# Fitting a minibinder to a DUF6957 family protein

How does a binder cover a surface where charged groups, exposed backbone and hydrophobic side chains lie close together? Burying hydrocarbon is generally favorable, but polar groups that lose their water need new partners. That is the problem posed by this site on a DUF6957 family protein from Marinobacter.

Target sequence, possibly one domain of the protein: MKMADTIIKDWFLVCLEYENNIVAQVLWGLVVKDNKGRWQPEDYVCTSKVIKHLADGVFLTKNSRYECSGKGRVVTLEAEAIFELRSGISPEEYLTLKGLKERGFQTD

Starting binder, 88 residues: MKLTKEEQEKLKRIIFARAIRRIKNSPEGKAILSKVSKKKGASKKDKEEAYKYFKKNVILARGLSSLNITITEKELEEMFDYLLSKLS

Predicted starting complex, target first:
């Protein structure tokens, strides 16, 4: 039986966009279980590039198989968002923060 | 600052969430939090060390937001106490 390397929840498939093209996809989520000993439950993870969609909610990166628990969300973010996502900001929080920055710097 | 009170609270929640996630994901953060996760036996010295580390990460997370927002010492202490309550 093939087992997932990592199970995540509250997850996003993030489509990273540059100049109107999707240049990569990554997962962001909270760890349920990690069989490779890298993370504890409830740690966040922002994966390396997804290379294959194996099934609904099942993804492969270069080195790991991810099983995504529960309803996920697909979001498109600018490619630069990857840095914030890897720093611990969820995709939803990234969009909220971006909106707050735009309001805070409005000059009209 | 043009943000409403509601928007400011939302930003603070994001700042705290980022800081807490970074602490929990790092080896140093895990080590520091493990010293205080058993509250009945945690020393005041270990709690002070953990609080300083927590505060440092919140300040870093605030700076990365690029928005000028004030987070009071009381807010920091309350969020730290909340974090400790969830470690058990």
């Amino acid at each position: 039986m093939k087992m997932a390397d990592t199970i995540i929840k509250d997850w996003f498939l993030v489509c990273l966009e540059y100049e109107n093209n999707i240049v990569a996809q990554v997962l962001w989520g909270l760890v349920v279980k990690d069989n490779k000993g890298r993370w504890q439950p409830e740690d966040y993870v922002c994966t390396s590039k997804v290379i294959k969609h194996l099934a609904d909610g099942v993804f492969l990166t270069k080195n790991s198989r991810y099983e995504c628990s529960g309803k996920g969300r697909v979001v498109t973010l600018e490619a630069e968002a990857i840095f914030e996502l890897r720093s611990g900001i969820s995709p939803e929080e990234y969009l909220t923060l971006k909106g707050l920055k735009e309001r805070g710097f409005q000059t009209d | 600052m043009k943000l409403t009170k509601e928007e400011q609270e939302k930003l603070k929640r994001i700042i705290f969430a980022r800081a807490i996630r970074r602490i929990k994901n790092s080896p140093e953060g895990k080590a520091i939090l493990s010293k205080v996760s058993k509250k009945k036996g945690a020393s005041k010295k270990d709690k002070e060390e953990a609080y300083k580390y927590f505060k440092k990460n919140v300040i870093l997370a605030r700076g990365l937001s690029s928005l000028n927002i004030t987070i009071t010492e009381k807010e920091l202490e309350e969020m730290f106490d909340y974090l400790l309550s969830k470690l058990s």

All structures and binding outcomes here come from computed complexes and their assessment, with nothing measured.

In the starting model, the binder's first helix runs from target L100 and R103, past target T96, E93 and E84, to the target strand bearing D43 and Y44. Binder K30, S65 and L67 add contacts from outside that helix. Each design is made from, and compared with, the incumbent, the best design so far. Edited residues always belong to the binder.

## Design 1: K10S and R21D

What if two positive residues in helix 1 become serine and aspartate?

Result: The pair is predicted to be strongly deleterious, and no reliable pose emerges. In the incumbent, K10 rests on target T96, while R21 lies against target W28 and Y44, hydrogen-bonds to the target's G88 backbone and forms a salt bridge with its E93. Aspartate would plausibly repel that glutamate, although K10S may contribute.

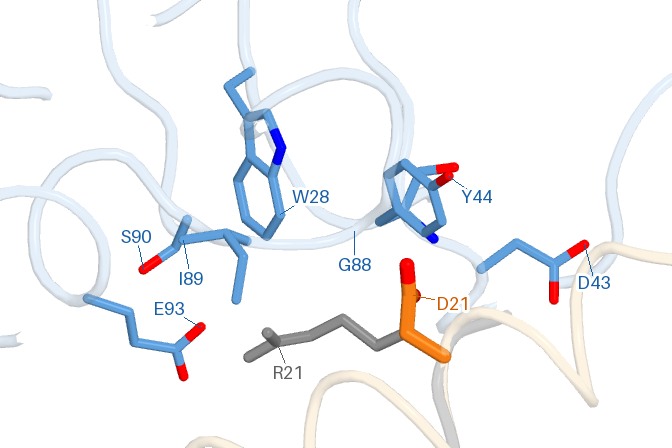
R21D, overlaid on the earlier pose near target W28, Y44, G88 and E93, with the old side chain gray, the new one orange and target residues blue. In every panel, a dashed line is a polar contact in that particular model; the description keeps to bonds found in a majority of the models.

## Design 2: K24R

Does exchanging lysine for arginine in helix 1 matter?

Result: The edit is predicted to improve binding and is carried forward. K24 only grazes target D43, whereas R24 grazes both target E42 and D43. Arginine's broader charged group may suit this acidic pair. Elsewhere, binder I14 gains contact with target L97, and binder S65 loses its backbone hydrogen bond to target K101.

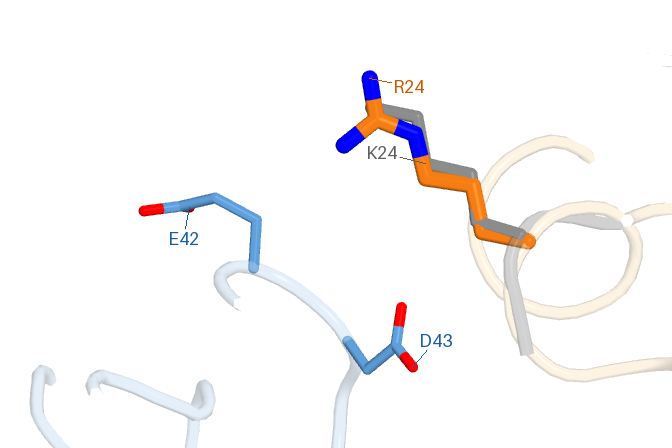
K24R beside target E42 and D43.

## Design 3: I14N, R22Q and S66D

How do two amides in helix 1 and a loop aspartate fare?

Result: They are predicted to impair binding severely, leaving the pose uncertain. Previously, I14 nestles among target E93, T96 and L97, R22 hydrogen-bonds to the backbone of target S87, and S66 has no steady partner. Lost hydrophobic packing at position 14 is one possible cause.

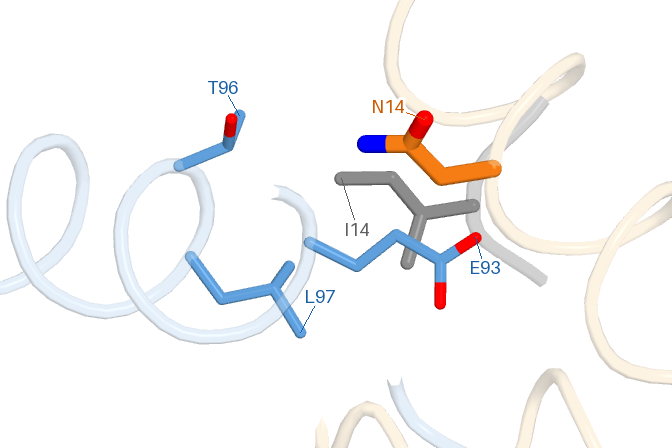
I14N with target E93, T96 and L97.

## Design 4: M1L, K10L and S66D

What happens with leucines at the N-terminus and in helix 1, plus the loop aspartate?

Result: A strongly deleterious effect is predicted. L1 loses methionine's faint contacts with target R103, G104 and Q106, L10 still meets target T96, and D66 gains a salt bridge to target K101. These contacts do not explain so large a decline.

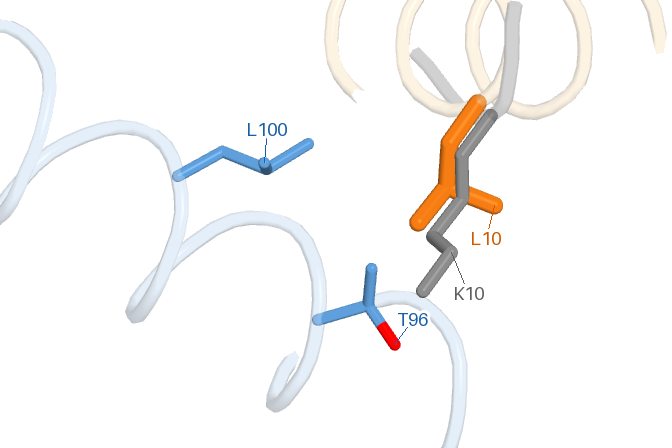
K10L with target T96 and L100.

## Design 5: R18K and N25Y

What do lysine and tyrosine do on the contact face of helix 1?

Result: Together they are predicted to impair binding. K18 keeps the salt bridge to target E84 but loses the hydrogen bond to target S87. Y25 still touches target Y44, without asparagine's bond to its backbone, and binder K30 loses its salt bridge to target D43. The thinner polar network probably matters.

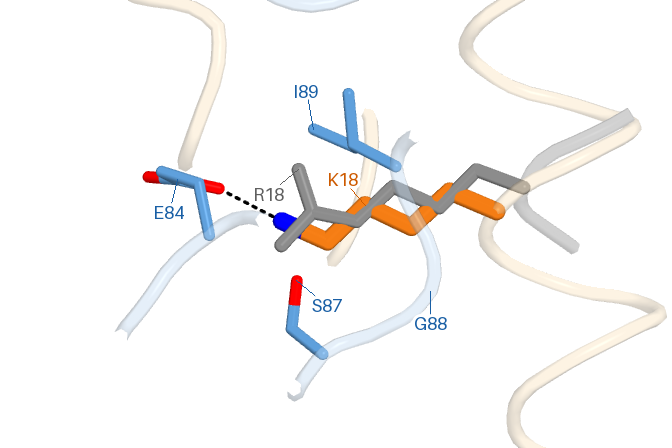
R18K among target E84, S87, G88 and I89.

## Design 6: R21Q, N25R and L67A

What if arginine moves one turn along helix 1 while a loop leucine shrinks?

Result: The combination is predicted to be highly deleterious, and the binder cannot be placed reliably. The edits remove the side chains behind R21's salt bridge to target E93, N25's bond to target Y44, and L67's packing against target L100, K101 and F105. Any of these losses could contribute.

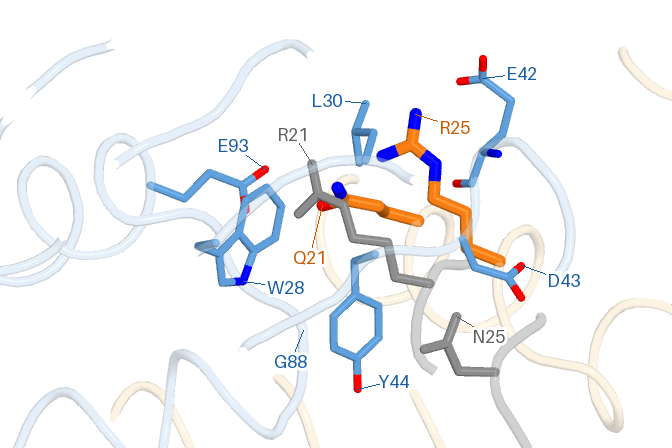
R21Q and N25R near target W28, D43, Y44 and E93.

## Design 7: E7R, A17N and S66N

How does a charge reversal in helix 1 combine with two new asparagines?

Result: Binding is predicted to be impaired. E7's salt bridge with target R103 gives way to two neighboring positive charges, a likely penalty. N17 gains a hydrogen bond to target E93, while loop residue N66 stays unengaged. Binder L3 picks up target F105, but binder L67 loses its packing against target L100 and K101.

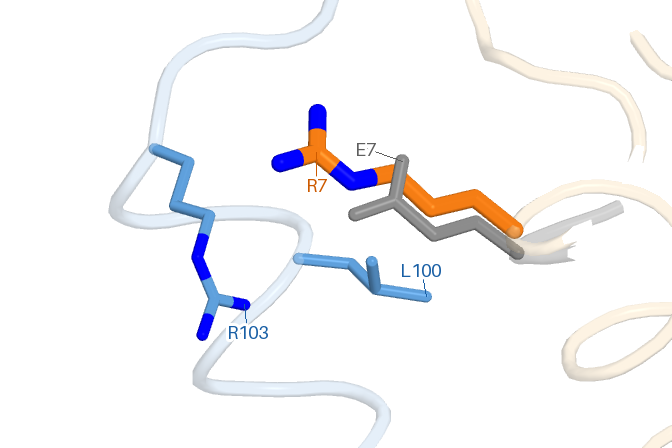
E7R beside target L100 and R103.

## Design 8: R62K and I69V

Do conservative edits in helix 3 and the following loop make a difference?

Result: The pair is predicted to be beneficial, and both edits join the incumbent. Neither position steadily touches the target, before or after. Binder R18 gains packing against target G88 and loses a hydrogen bond to target S87, which leaves the improvement without a clear explanation.

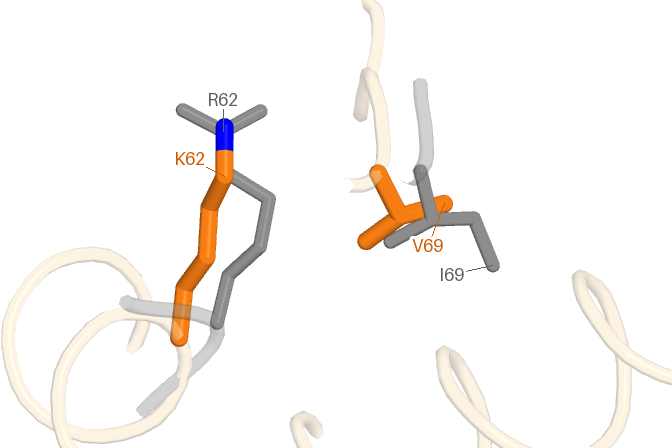
R62K and I69V, with no target residue near enough to draw.

## Design 9: R22K, A31K and L67F

What comes of lysines in helices 1 and 2 and a loop phenylalanine?

Result: These edits are predicted to impair binding greatly. K22 loses both arginine's packing against target S87 and its bond to that residue's backbone, which may be part of the cost. K31 finds no partner, and F67 meets target L100 and K101 as leucine does.

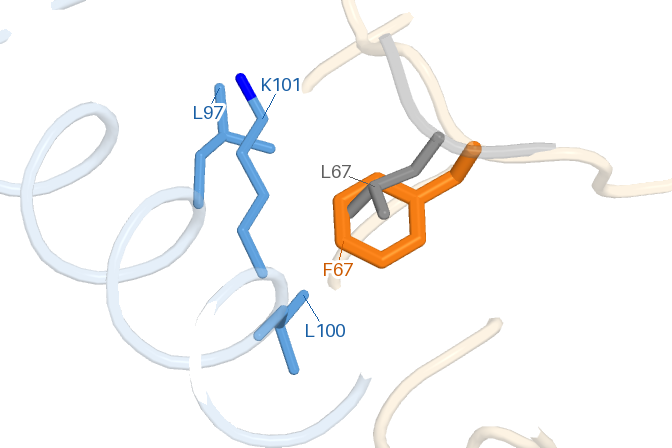
L67F with target L97, L100 and K101.

## Design 10: M1N, R13Q and R22L

What if the first residue turns polar and helix 1 gives up two arginines?

Result: This design is predicted to improve binding and becomes the incumbent. L22 stays against target S87, and although it cannot bond to that backbone, binder R18 now does. Binder K10 and L11 gain packing against target T96 and L100, respectively. N1 has less contact with target G104, and position 13 remains unengaged. Better seating of the helix may explain the gain, but no edit is isolated.

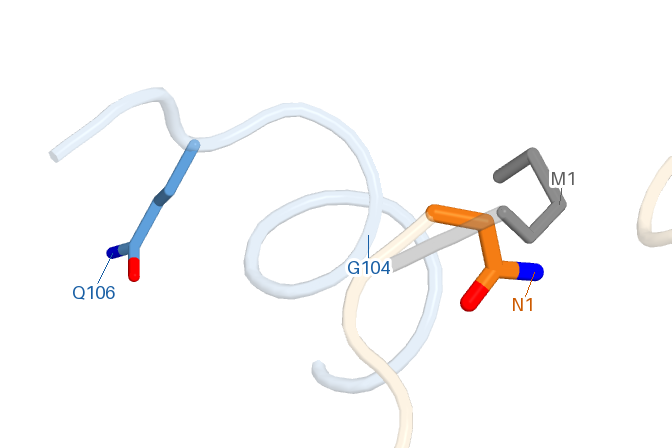
M1N near target G104 and Q106.

## Design 11: S65K and L67F

How does the loop phenylalanine behave alongside a lysine in helix 3?

Result: The predicted effect is deleterious. K65 loses serine's light contacts with target L97 and K101. F67 retains target K101, but neither it nor binder L11 is seated against target L100, suggesting poorer coverage of that hydrophobic spot.

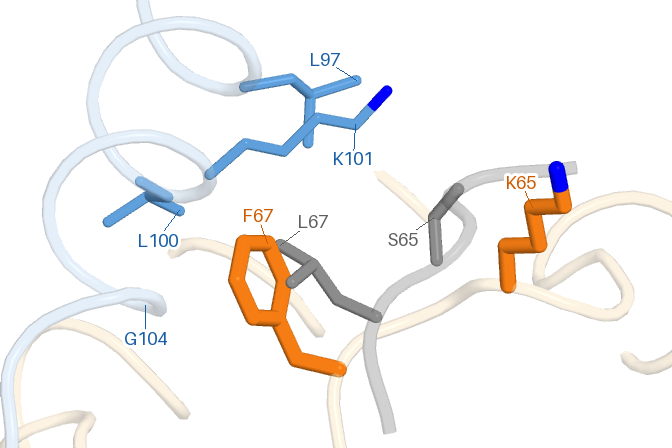
L67F and S65K with target L97, L100 and K101.

## Design 12: G63Y

What happens when a glycine in helix 3 becomes tyrosine?

Result: This single edit is predicted to be strongly deleterious. Neither residue has a steady target partner, yet binder R18 loses its salt bridge to target E84, and binder L11 and K30 lose packing against target L100 and Q40, respectively. The added bulk may disturb the interface indirectly.

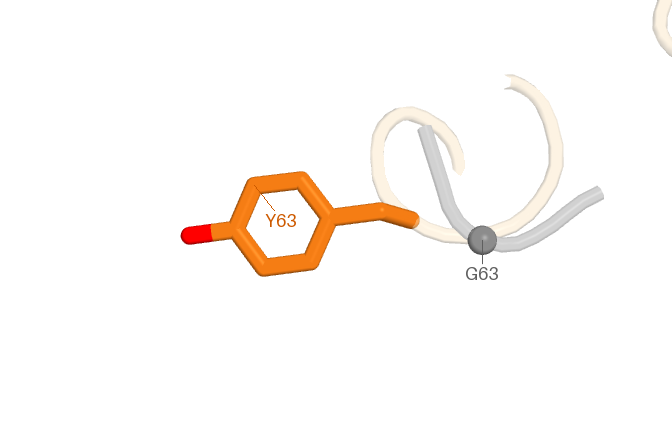
G63Y, with no target residue close enough to show.

## Design 13: R21M

What does a long, uncharged side chain do at position 21 of helix 1?

Result: Methionine is predicted to impair binding severely, with no dependable pose. It could in principle lie against target W28 and Y44, but it cannot reproduce arginine's salt bridge to target E93 or hydrogen bond to target G88. Because the edit stands alone, it suggests that hydrophobic contact is insufficient here.

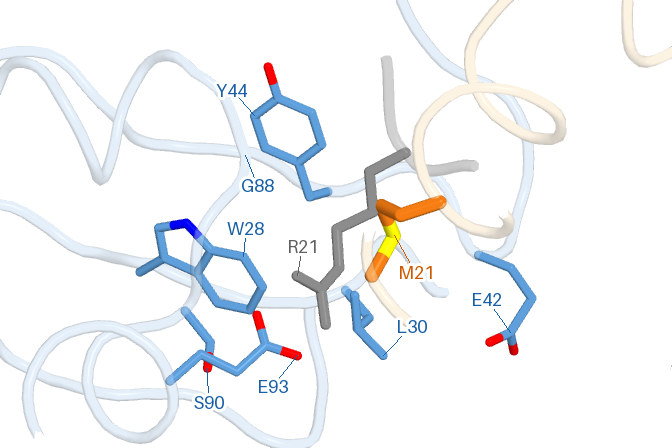
R21M among target W28, Y44, G88 and E93.

## Design 14: I23V, G63Y and L67F

How do two aromatic edits fare with a smaller side chain in helix 1?

Result: The trio is predicted to be deleterious. Unlike glycine, Y63 hydrogen-bonds to target E84 and touches target I89, L97 and K101. Binder K62 replaces R18 as the salt-bridge partner of target E84, while binder L11 and L22 lose their packing. Position 23 stays unengaged and position 67 keeps its partners. The new contacts apparently fail to repay what helix 1 loses.

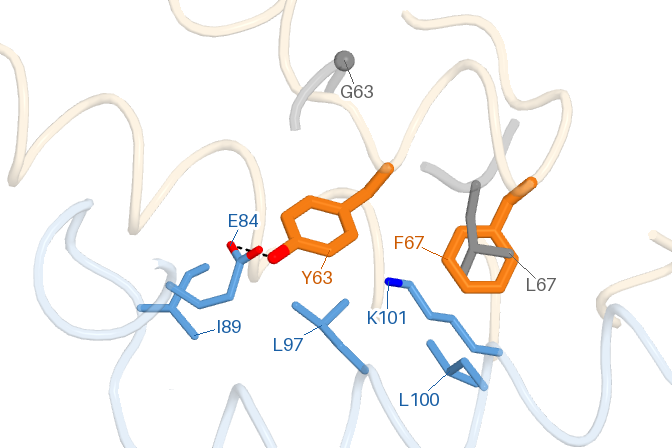
L67F and G63Y with target E84, I89, L97, L100 and K101.

## Design 15: E7Q, L22H and R24N

What follows from placing two amides and a histidine along helix 1?

Result: Binding is predicted to be sharply impaired. Q7 stays against target L100 but loses the salt bridge to target R103. H22 merely brushes target S87, and N24 grazes only target D43. Binder R18 also loses its bond to the target's S87 backbone, so the cost may be spread along the helix.

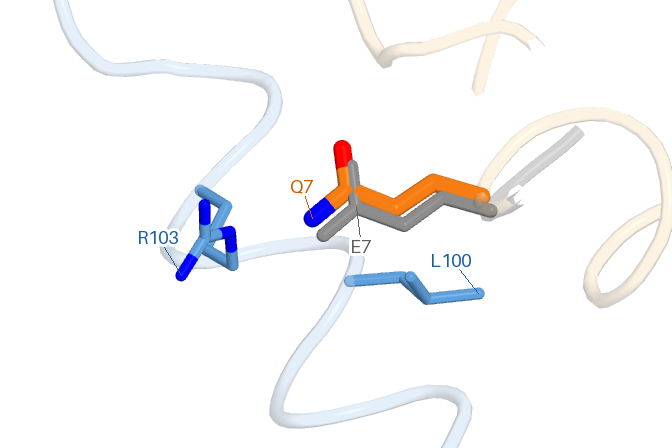
E7Q beside target L100 and R103.

## Design 16: E9A and G63Y

What if the helix 3 tyrosine comes with an alanine in helix 1?

Result: The pair is predicted to impair binding. Position 9 has no steady partner either way, while Y63 reaches target L97. Binder K62 again takes over target E84 from R18, and binder L11 and K30 lose packing, consistent with tyrosine shifting the interface.

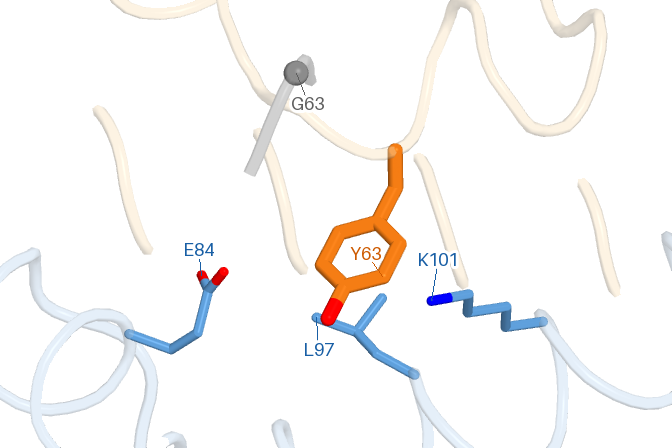
G63Y near target E84, L97 and K101, with the old binder overlaid on the new pose.

## Design 17: L11Y, R21F and K30Q

How do two aromatic rings in helix 1 and a glutamine in helix 2 fare?

Result: They are predicted to be highly deleterious, and the pose is unresolved. In the incumbent, L11 covers target L100, while R21 and K30 pair with target E93 and D43, respectively. Neither F21 nor Q30 can form a salt bridge, a plausible cause, though the three effects cannot be separated.

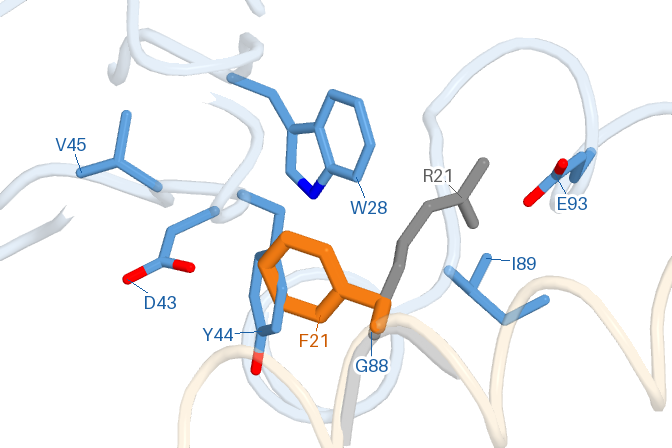
R21F, overlaid on the earlier pose near target W28, Y44, G88 and E93.

## The final design: M1N, R13Q, R22L, K24R, R62K and I69V

Design 10, which inherits the edits of designs 2 and 8, is the best overall. It is predicted to improve binding greatly over the start, and its interface is modelled with confidence.

Final sequence: NKLTKEEQEKLKQIIFARAIRLIRNSPEGKAILSKVSKKKGASKKDKEEAYKYFKKNVILAKGLSSLNVTITEKELEEMFDYLLSKLS

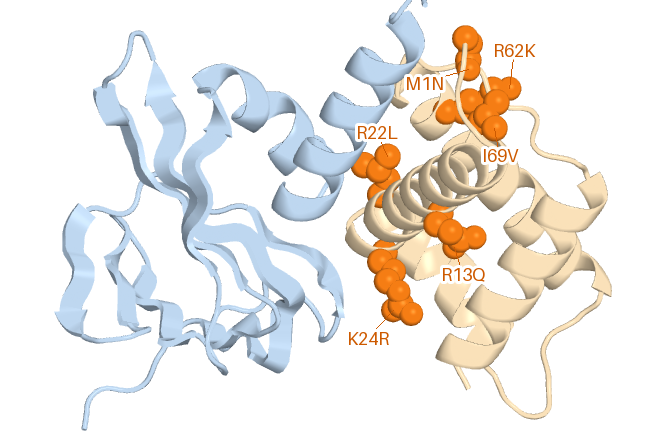
The final complex, with the target pale blue, the binder pale orange and side chains that differ from the start as orange spheres.

## What does this target want from a binder?

The predictions favor a helix that combines charged anchors with hydrophobic packing. The clearest preference is arginine at binder position 21, which can lie against target W28 and Y44 while bonding to target G88 and E93. Every design replacing it loses a reliable pose.

Evidence for the other contacts comes from combined edits and is less direct. It favors binder R18 for target E84 and S87, an acidic E7 for target R103, N25 for the target's Y44 backbone, and a positive K30 for target D43. Aliphatic side chains suit binder positions 11 and 67 against target L100, position 14 against target I89, E93 and T96, and position 22 against target S87. At position 24, an isolated edit favors arginine over lysine.

The predictions disfavor removing the salt bridges of helix 1 or placing positive charge opposite target R103. They also disfavor tyrosine at binder position 63, which consistently costs R18 its salt bridge and L11 its packing. S66D and L67F appear only in designs predicted to be deleterious, although neither is tested alone.